# Nanobody design against a bacterial single-stranded DNA-binding protein

The target was a bacterial single-stranded DNA-binding protein, from a family that coats exposed DNA during replication and repair. The site lay across several β-strands and an adjoining loop.

Target sequence: MNINQLVVAGRLTKDAENSQTQKGTSMSKFRLAVNDRRNDDTLFLNVLCFGKMAEALGPHLNKGLLVGVQGKLKIDDYEDKEGVKRTSVCVMADDISLGPKNGDGASKSKSSESSDESVPF

Starting nanobody (VHH): QVQLVESGGGLVQAGGSLRLSCAASGSISSLNFMGWYRQAPGKQRELVAAIDSGGGTLYADSVKGRFTISRDNAKNTVYLQMNSLKPGDTAVYYCNLEQFYFDDIPEYWGQGTQVTVSS

In silico complex, binder last:
């Protein structure tokens, strides 16, 4: 059985870092704050996004935006250039849903299930 | 901490075939791109083909239909099957690895292997 799926919703802690890989693929990286109201705890989760989704969504992924992320959990141990052992924990996003900006009357408009290069989802 | 070992270059007649191999050793991330670049004398280095850890591929227009990239994740090895070779394919071919950790994107290059296509 091969199941690796993570679904979280949270707010960006700062604007996403948008770039291209060496091979020219668009990449967006950002960090989510996911609040747990029962404990007053916050889970911080790193997200990587590639390709058309990164190109289309990256410029809109700004500090404080509410997003939902579905993807695969990736955990890798490595040594950095200084020989220090590090653990990289992130989600490789398969799908990103942008939350309503203000949560007012505009939130009633029906979202499209189809996606294109200029709109999320 | 990562080493790339290339093999399979050489001299071949136009219309012939070669298969390049590149084995990566060391700590390899679960999220990476491997690929081949080439550089002819007096030219800029250019991407030839790339394959991500999930098997997604990318080809330069000049090699599409003639070259095929593949990988064996168990061996951390990428292959470039080059068919219908032309004198214009003559270059030094370099293996490249991009590893994606959230806080670091280390990149590695092989030493290069010469491919010479004679008419």
């Amino acid at each position: 059985m091969n199941i690796n799926q993570l679904v979280v919703a949270g707010r960006l802690t700062k604007d996403a870092e948008n770039s291209q890989t060496q091979k020219g693929t668009s990449m967006s990286k950002f960090r989510l704050a996911v609040n747990d109201r029962r404990n007053d705890d916050t889970l911080f989760l790193n997200v990587l996004c590639f390709g058309k989704m990164a190109e289309a969504l990256g410029p809109h992924l700004n500090k404080g935006l509410l997003v939902g992320v579905q993807g695969k959990l990736k955990i890798d141990d490595y040594e950095d250039k200084e020989g220090v052992k590090r653990t990289s924990v992130c989600v490789m996003a398969d799908d990103i849903s942008l939350g309503p900006k203000n949560g007012d009357g505009a939130s009633k408009s029906k979202s499209s299930e189809s996606s294109d290069e200029s709109v999320p989802f | 901490q990562v080493q790339l070992v290339e093999s399979g270059g050489g001299l071949v007649q136009a219309g012939g075939s070669l298969r390049l191999s590149c084995a990566a050793s060391g700590s390899i991330s679960s999220l990476n791109f491997m690929g081949w670049y080439r550089q002819a004398p007096g030219k800029q280095r250019e991407l030839v083909a790339a394959i991500d850890s999930g098997g997604g591929t990318l080809y330069a227009d000049s090699v599409k239909g003639r070259f095929t990239i593949s990988r064996d994740n168990a061996k951390n090895t990428v292959y470039l099957q080059m068919n219908s070779l032309k004198p214009g394919d003559t270059a030094v071919y370099y293996c490249n690895l991009e590893q994606f950790y959230f806080d670091d994107i280390p990149e590695y290059w092989g030493q290069g292997t010469q491919v010479t296509v004679s008419s």

Nothing was measured: every structure and outcome here came from computational prediction. Residues are numbered sequentially along each chain, not by an antibody scheme, and belong to the nanobody unless attributed to the target. Each trial was made from, and compared with, the best design up to that point, called the parent sequence.

## 1. S29T/S30H

The CDR1 pair S29T/S30H ranked far lower than the parent sequence. S30 had hydrogen-bonded to target D76 through both backbone and side chain, while S29 only grazed that residue. Histidine may have been too bulky to replace serine, but the mutant could not be placed reliably enough to tell.

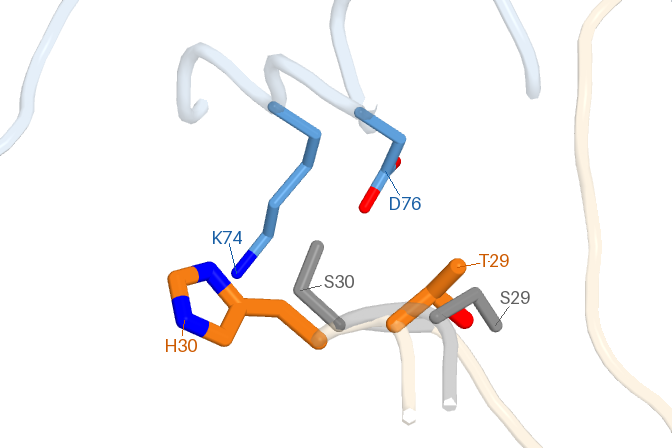
S30H and S29T beside target K74 and D76, with old side chains in gray, new ones in orange and target residues in blue. In every panel, a dashed line is a polar contact in that particular model; only those that persist from model to model count as bonds in the text.

## 2. F33L/A50R/L58G/F102W

Predicted binding was greatly reduced by F33L/A50R/L58G/F102W. F33, A50 and, marginally, L58 had touched target K23, while F102 in CDR3 lay against the strands. An arginine next to that lysine could have caused charge repulsion, although no trustworthy complex emerged and no single mutation could be blamed.

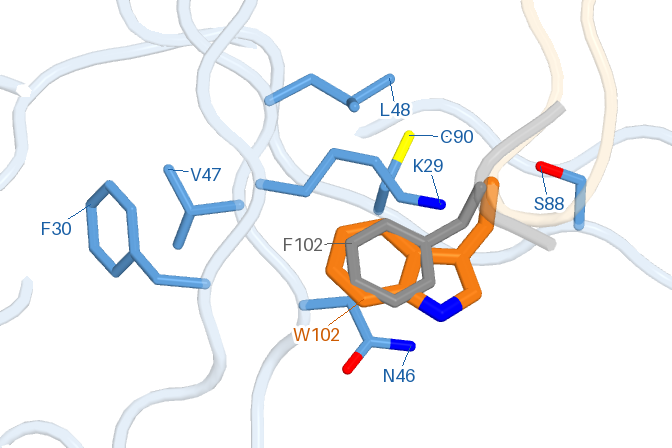
F102W among target K29, F30, N46 and L48.

## 3. L31I/F33E

L31I/F33E was predicted to bind better and became the parent sequence. In CDR1, L31 had reached only target M92, whereas I31 also met target F50 and K74. E33 hydrogen-bonded to target T21 and T25, where phenylalanine had simply rested, and stayed against target K23. F102 lost its contact with target C90. Broader packing, a polar partner for the threonine hydroxyls, or both may have helped.

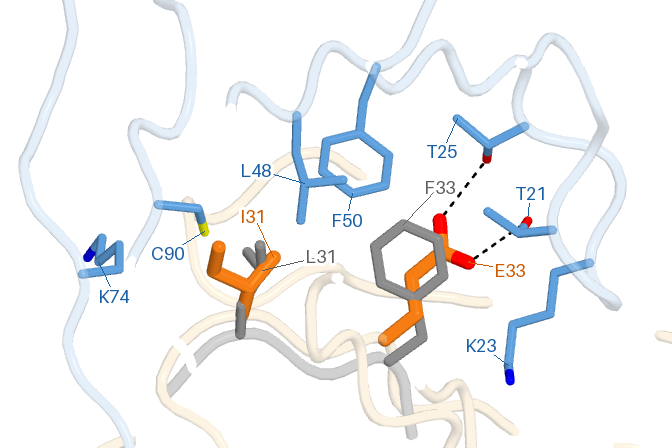
L31I and F33E with target T21, K23, T25, F50 and K74.

## 4. S29A/E33M/A50D/L58W

With S29A/E33M/A50D/L58W, predicted binding was essentially unchanged, and the parent sequence stayed. M33 gave up the hydrogen bonds to target T21 and T25 but, like D50, leaned on target K23. A29 remained peripheral, W58 found no lasting partner, and S30 gained contact with target K74. The threonine bonds therefore seemed dispensable, unless the other changes compensated.

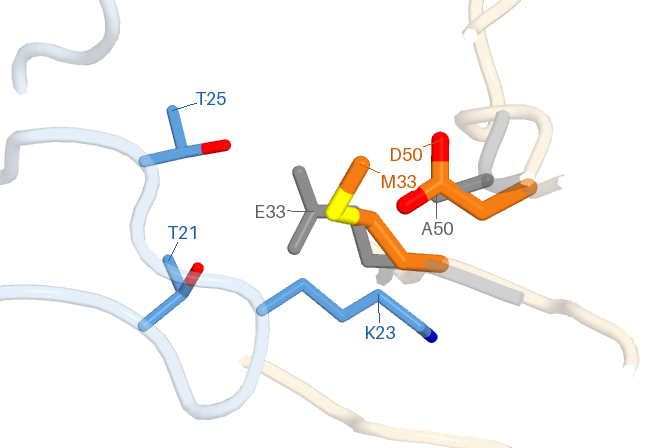
E33M and A50D near target T21, K23 and T25.

## 5. S30P/L58I

S30P/L58I scored far below the parent sequence. Proline, which has neither a hydroxyl nor a backbone NH, lost the hydrogen bonds to target D76 and sat against target K74. I58 remained marginal. In CDR3, E98 lost its contact with target T21 and its bond to the target Q22 backbone, and E107 also left that glutamine. Proline was the likelier cause.

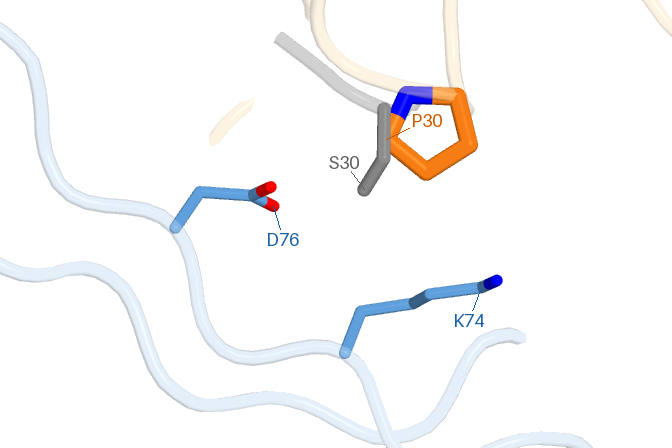
S30P beside target K74 and D76.

## 6. I31T/F102Y

The modelled interaction got weaker with I31T/F102Y. T31 kept the same neighbours with a smaller, more polar side chain. Y102 added a hydrogen bond to the target F30 backbone and reached target V47 and C90, while S29 bonded to target K74. However, S30 released target D76 and F100 left target M27, losses that may have outweighed the gains.

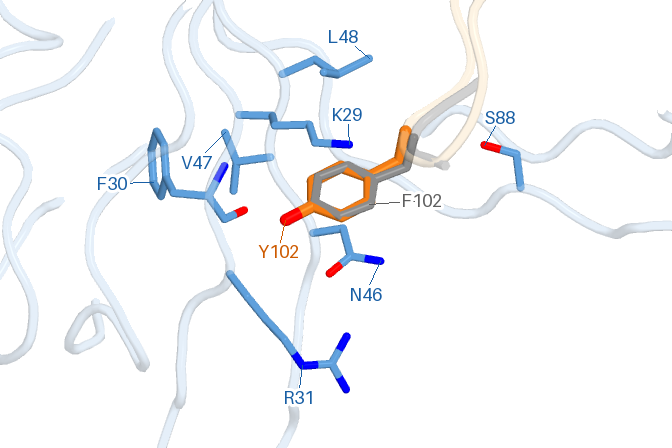
F102Y among target K29, F30, N46, V47 and L48.

## 7. S29L/F100L/F102N/D104E

S29L/F100L/F102N/D104E ranked lower than the parent sequence. L100 kept target F50 but no longer reached target T21 or M27. N102 retained only a backbone bond to target K29, losing all the ring's packing. L29 against target D76 and a salt bridge from E104 to target K81 apparently could not make up for the missing CDR3 aromatics.

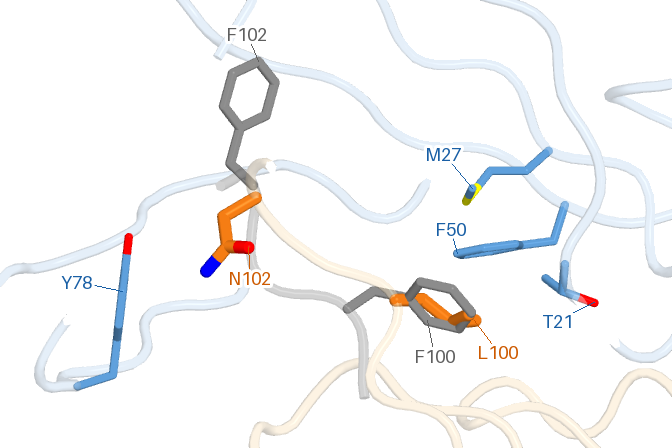
F102N and F100L with target T21, M27, F50 and Y78, the old binder overlaid on the new pose.

## 8. N96H/E98F

The CDR3 mutations N96H/E98F reduced predicted binding. H96 lost asparagine's hydrogen bond to target K23, and F98 touched target Q22 without bonding to its backbone. E33 traded its bond to target T25 for bonds to the loop backbone, and S30 let go of target D76. Rings seemed poor substitutes for the polar groups facing this loop.

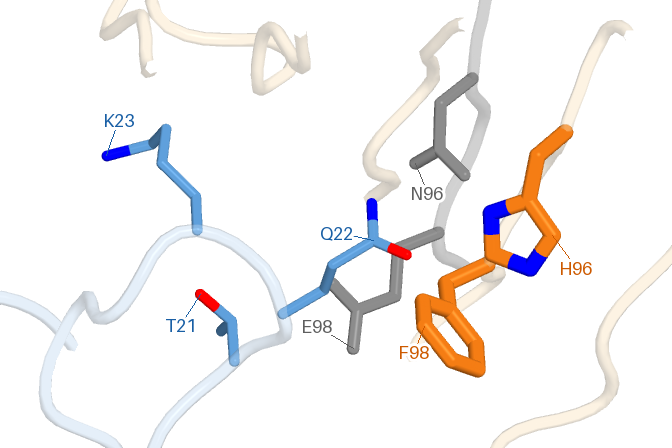
E98F and N96H facing target T21, Q22 and K23.

## 9. S30K/F102A

S30K/F102A was predicted to bind far worse. It removed both the serine hydroxyl that bonded to target D76 and the ring that covered target K29, F30, N46 and L48. No dependable binding arrangement was found, and either loss could have been responsible.

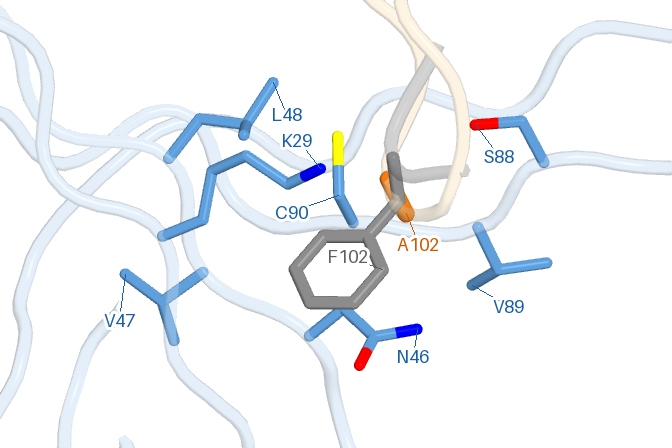
F102A with target K29, N46, L48 and S88.

## 10. I31Y/E33W/F100Y/E107N

The combination I31Y/E33W/F100Y/E107N scored below the parent sequence. Y31 bonded to target T25 but left target K74 and M92, W33 lost the threonine bonds, and N107 only skimmed target Q22. Although Y100 gained a bond to that glutamine's backbone, framework L47 left target K23 and F102 lost its backbone bond to target S88. The larger rings may have crowded the interface.

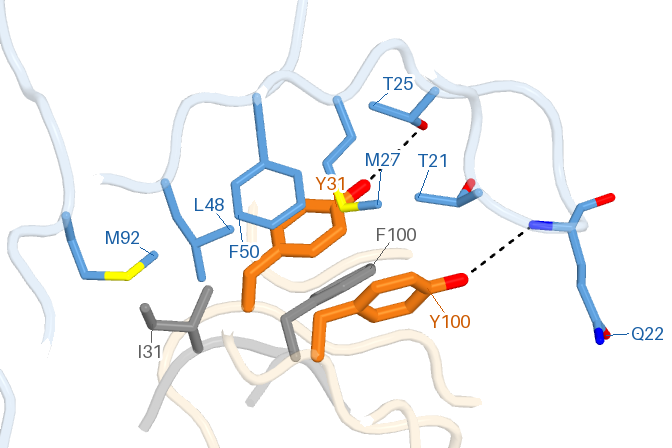
F100Y and I31Y with target Q22, T25, M27, F50 and M92.

## 11. E33D/A50Y

E33D/A50Y ranked about level with the parent sequence and was not kept. The shorter D33 exchanged hydrogen bonds to target T21 and T25 for a salt bridge to target K23. Y50 in CDR2 touched that lysine as alanine had, and E107 gained a bond to target Q22. The polar gains and losses appeared to cancel.

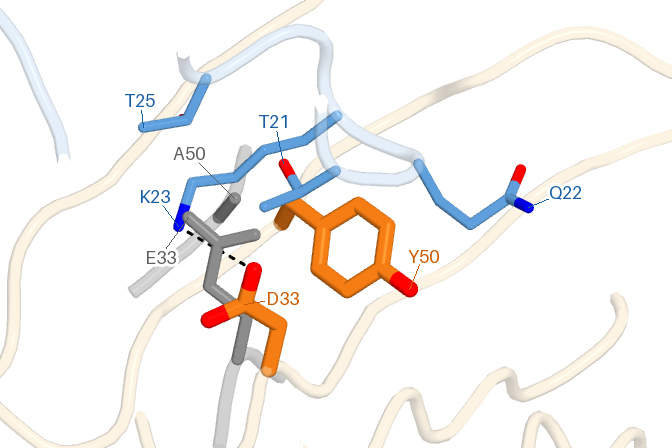
E33D and A50Y around target T21, Q22, K23 and T25.

## 12. S30G/G35D/Y101F/F102D

With S30G/G35D/Y101F/F102D, the modelled interaction got much weaker. The complex was too uncertain to assign new contacts. Plausible costs included losing the S30 hydroxyl at target D76 and putting a charge where F102 had covered hydrophobic target F30 and L48. The effects of G35D, near target K23, and Y101F could not be separated from these.

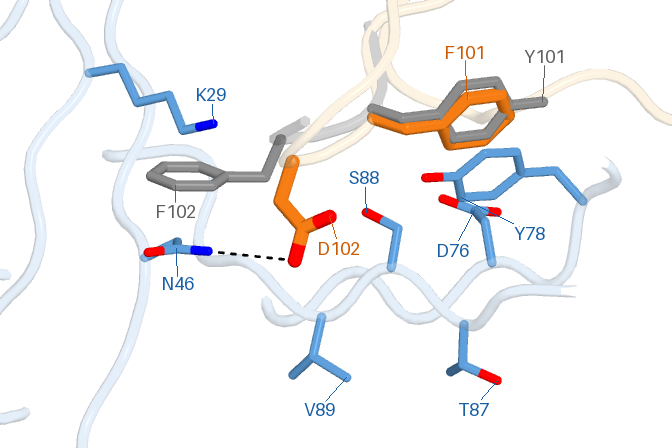
F102D and Y101F with target K29, N46, D76, Y78 and S88.

## 13. E33S/F102W

Predicted binding was improved by E33S/F102W, which became the parent sequence. W102 preserved the backbone bonds to target K29 and S88 and all of phenylalanine's packing, and extended to target V47. S33 touched target K23 without bonding to the threonines. The larger ring probably suited the strand surface, though it was not tested alone. This also suggested that the drop in trial 2 came from the mutations accompanying F102W.

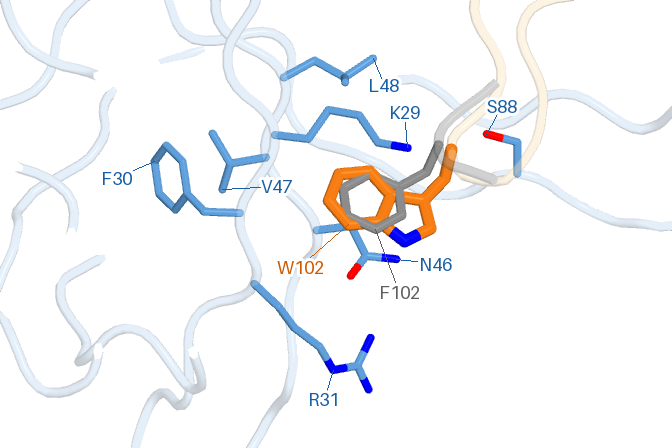
F102W among target K29, F30, N46, V47, L48 and S88.

## 14. S29A/F100Y/Y101V/E107G

S29A/F100Y/Y101V/E107G ranked far lower than the parent sequence. V101 lost target D76, which A29 now touched, and G107 lost target Q22, although Y100 bonded to its backbone. The nanobody moved on the target: its N-terminus bonded to target E79, while S33, L47 and N96 disengaged from target K23. Loosening the hold on that lysine plausibly contributed.

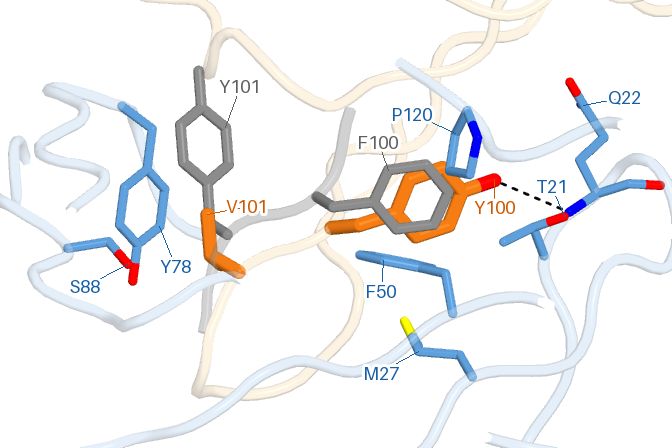
F100Y and Y101V with target Q22, M27, F50, Y78 and S88.

## 15. S29D/E98S

S29D/E98S sharply reduced predicted binding. E98 had formed a salt bridge with target K23 and a hydrogen bond to the target Q22 backbone, a role that short, neutral serine was unlikely to fill. D29 also brought a negative charge near target D76. Without a credible model of the complex, both explanations remained tentative.

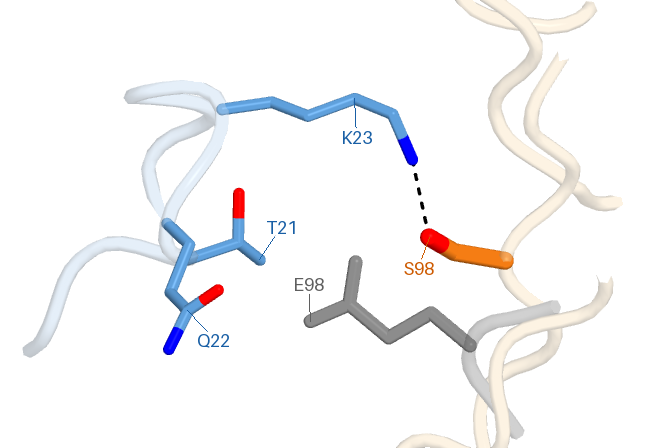
E98S beside target T21, Q22 and K23.

## 16. S33E/D52L/G54S/E107S

S33E/D52L/G54S/E107S scored above the parent sequence and replaced it. Previously unengaged CDR2 positions joined the interface, L52 against target F50 and S54 against target M92. E33 restored the bonds to target T21 and T25, S107 bonded to target Q22, and framework Y37 bonded to that residue's backbone. W102 lost target V47, and I105 lost target M27. Replacing an acid with leucine beside an aromatic ring was a plausible benefit, but no mutation was isolated.

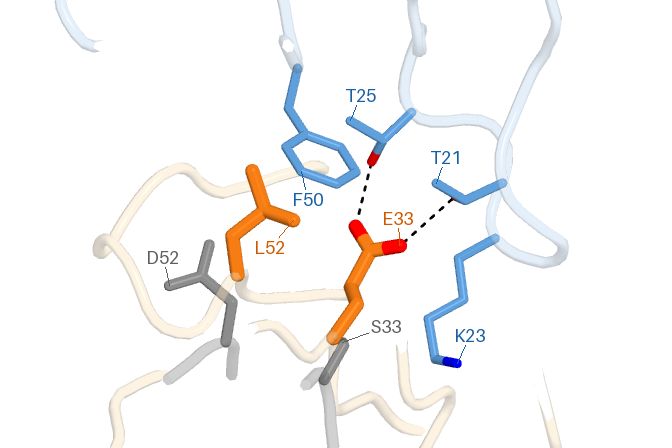
S33E and D52L with target T21, K23, T25 and F50.

## 17. E98Q/D103E

Predicted binding was about the same after E98Q/D103E, so the parent sequence stood. Q98 lost the salt bridge to target K23 but kept the bond to the target Q22 backbone. E103 hardly reached target Y78, though D104 now bonded to it. Length and hydrogen bonding may have mattered more than charge at position 98.

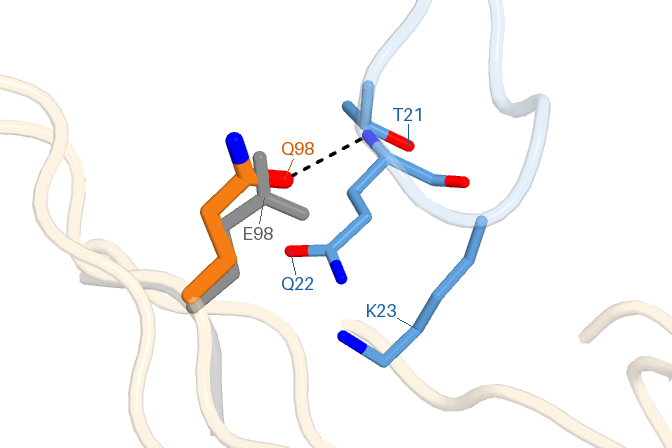
E98Q beside target T21, Q22 and K23.

## 18. L58Y/D104F

L58Y/D104F scored roughly on a par with the parent sequence and was not carried forward. F104 settled against target Y78, D80 and K81, but Y58 lost leucine's contact with target G24, and E98 lost its salt bridge. The added packing on this largely polar patch was either worth little or offset.

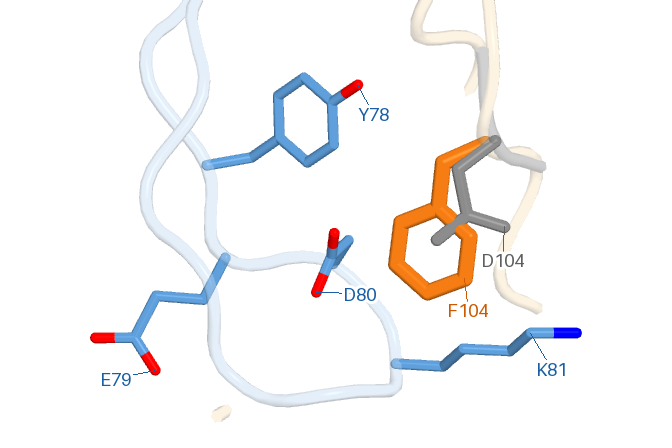
D104F near target Y78, E79, D80 and K81.

## 19. L58G/Y101V

L58G/Y101V was predicted to bind worse. G58 no longer reached target G24, and V101 kept target Y78 and S88 but lost target D76, which S29 picked up. Y37 also lost its bond to the target Q22 backbone. Both mutations shrank side chains at the interface, so either could have contributed.

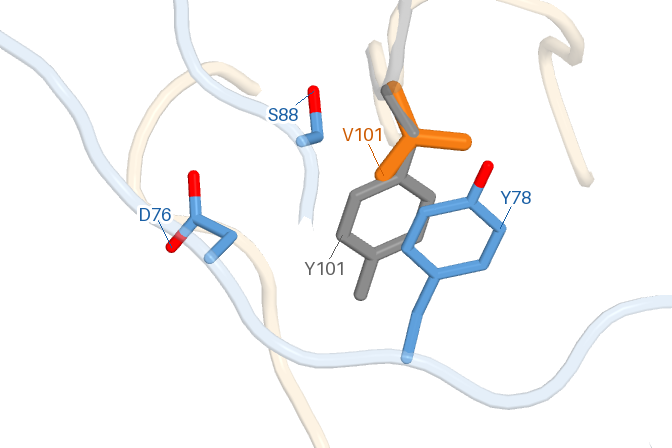
Y101V with target D76, Y78 and S88.

## Final design

The best design came from trial 16 and ranked far higher than the start, from which it differed by L31I/F33E/D52L/G54S/F102W/E107S. Its interface was predicted with confidence.

Final sequence: QVQLVESGGGLVQAGGSLRLSCAASGSISSINEMGWYRQAPGKQRELVAAILSSGGTLYADSVKGRFTISRDNAKNTVYLQMNSLKPGDTAVYYCNLEQFYWDDIPSYWGQGTQVTVSS

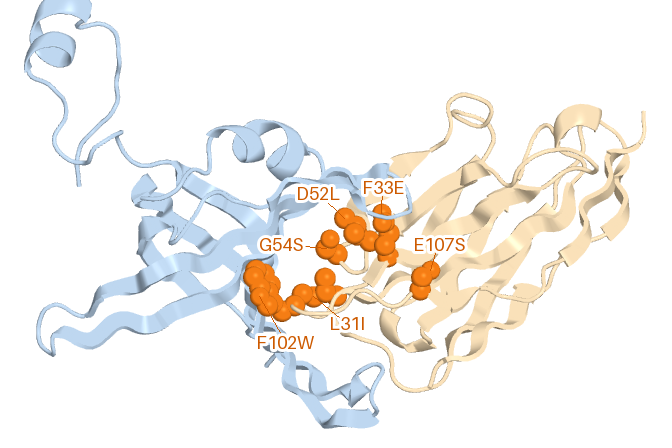
The whole final complex, with the target in pale blue, the binder in pale orange and side chains that differ from the start as orange spheres.

## What this target wants from a binder

On the strands, the predictions favored aromatic CDR3 side chains: F100 against target M27 and F50, Y101 against target D76 and Y78, and W102 over target F30 and L48, with backbone bonds to target K29 and S88. They also favored aliphatic I31 and L52 beside target F50, small S54 at target M92, and S30 hydrogen-bonded to target D76.

Around target Q22 and K23, they favored polar partners, namely N96 and glutamate or glutamine at 98, supported by framework Y37 and L47. The best design also used E33 and S107 here, although position 33 accepted serine, aspartate and methionine in the combinations tried.

The predictions argued against replacing S30, putting small or charged residues at 102, shortening Y101 to valine, or using serine or phenylalanine at 98. Extra contacts from position 104 brought no evident gain. Because every trial combined mutations, these single-position preferences remained inferences.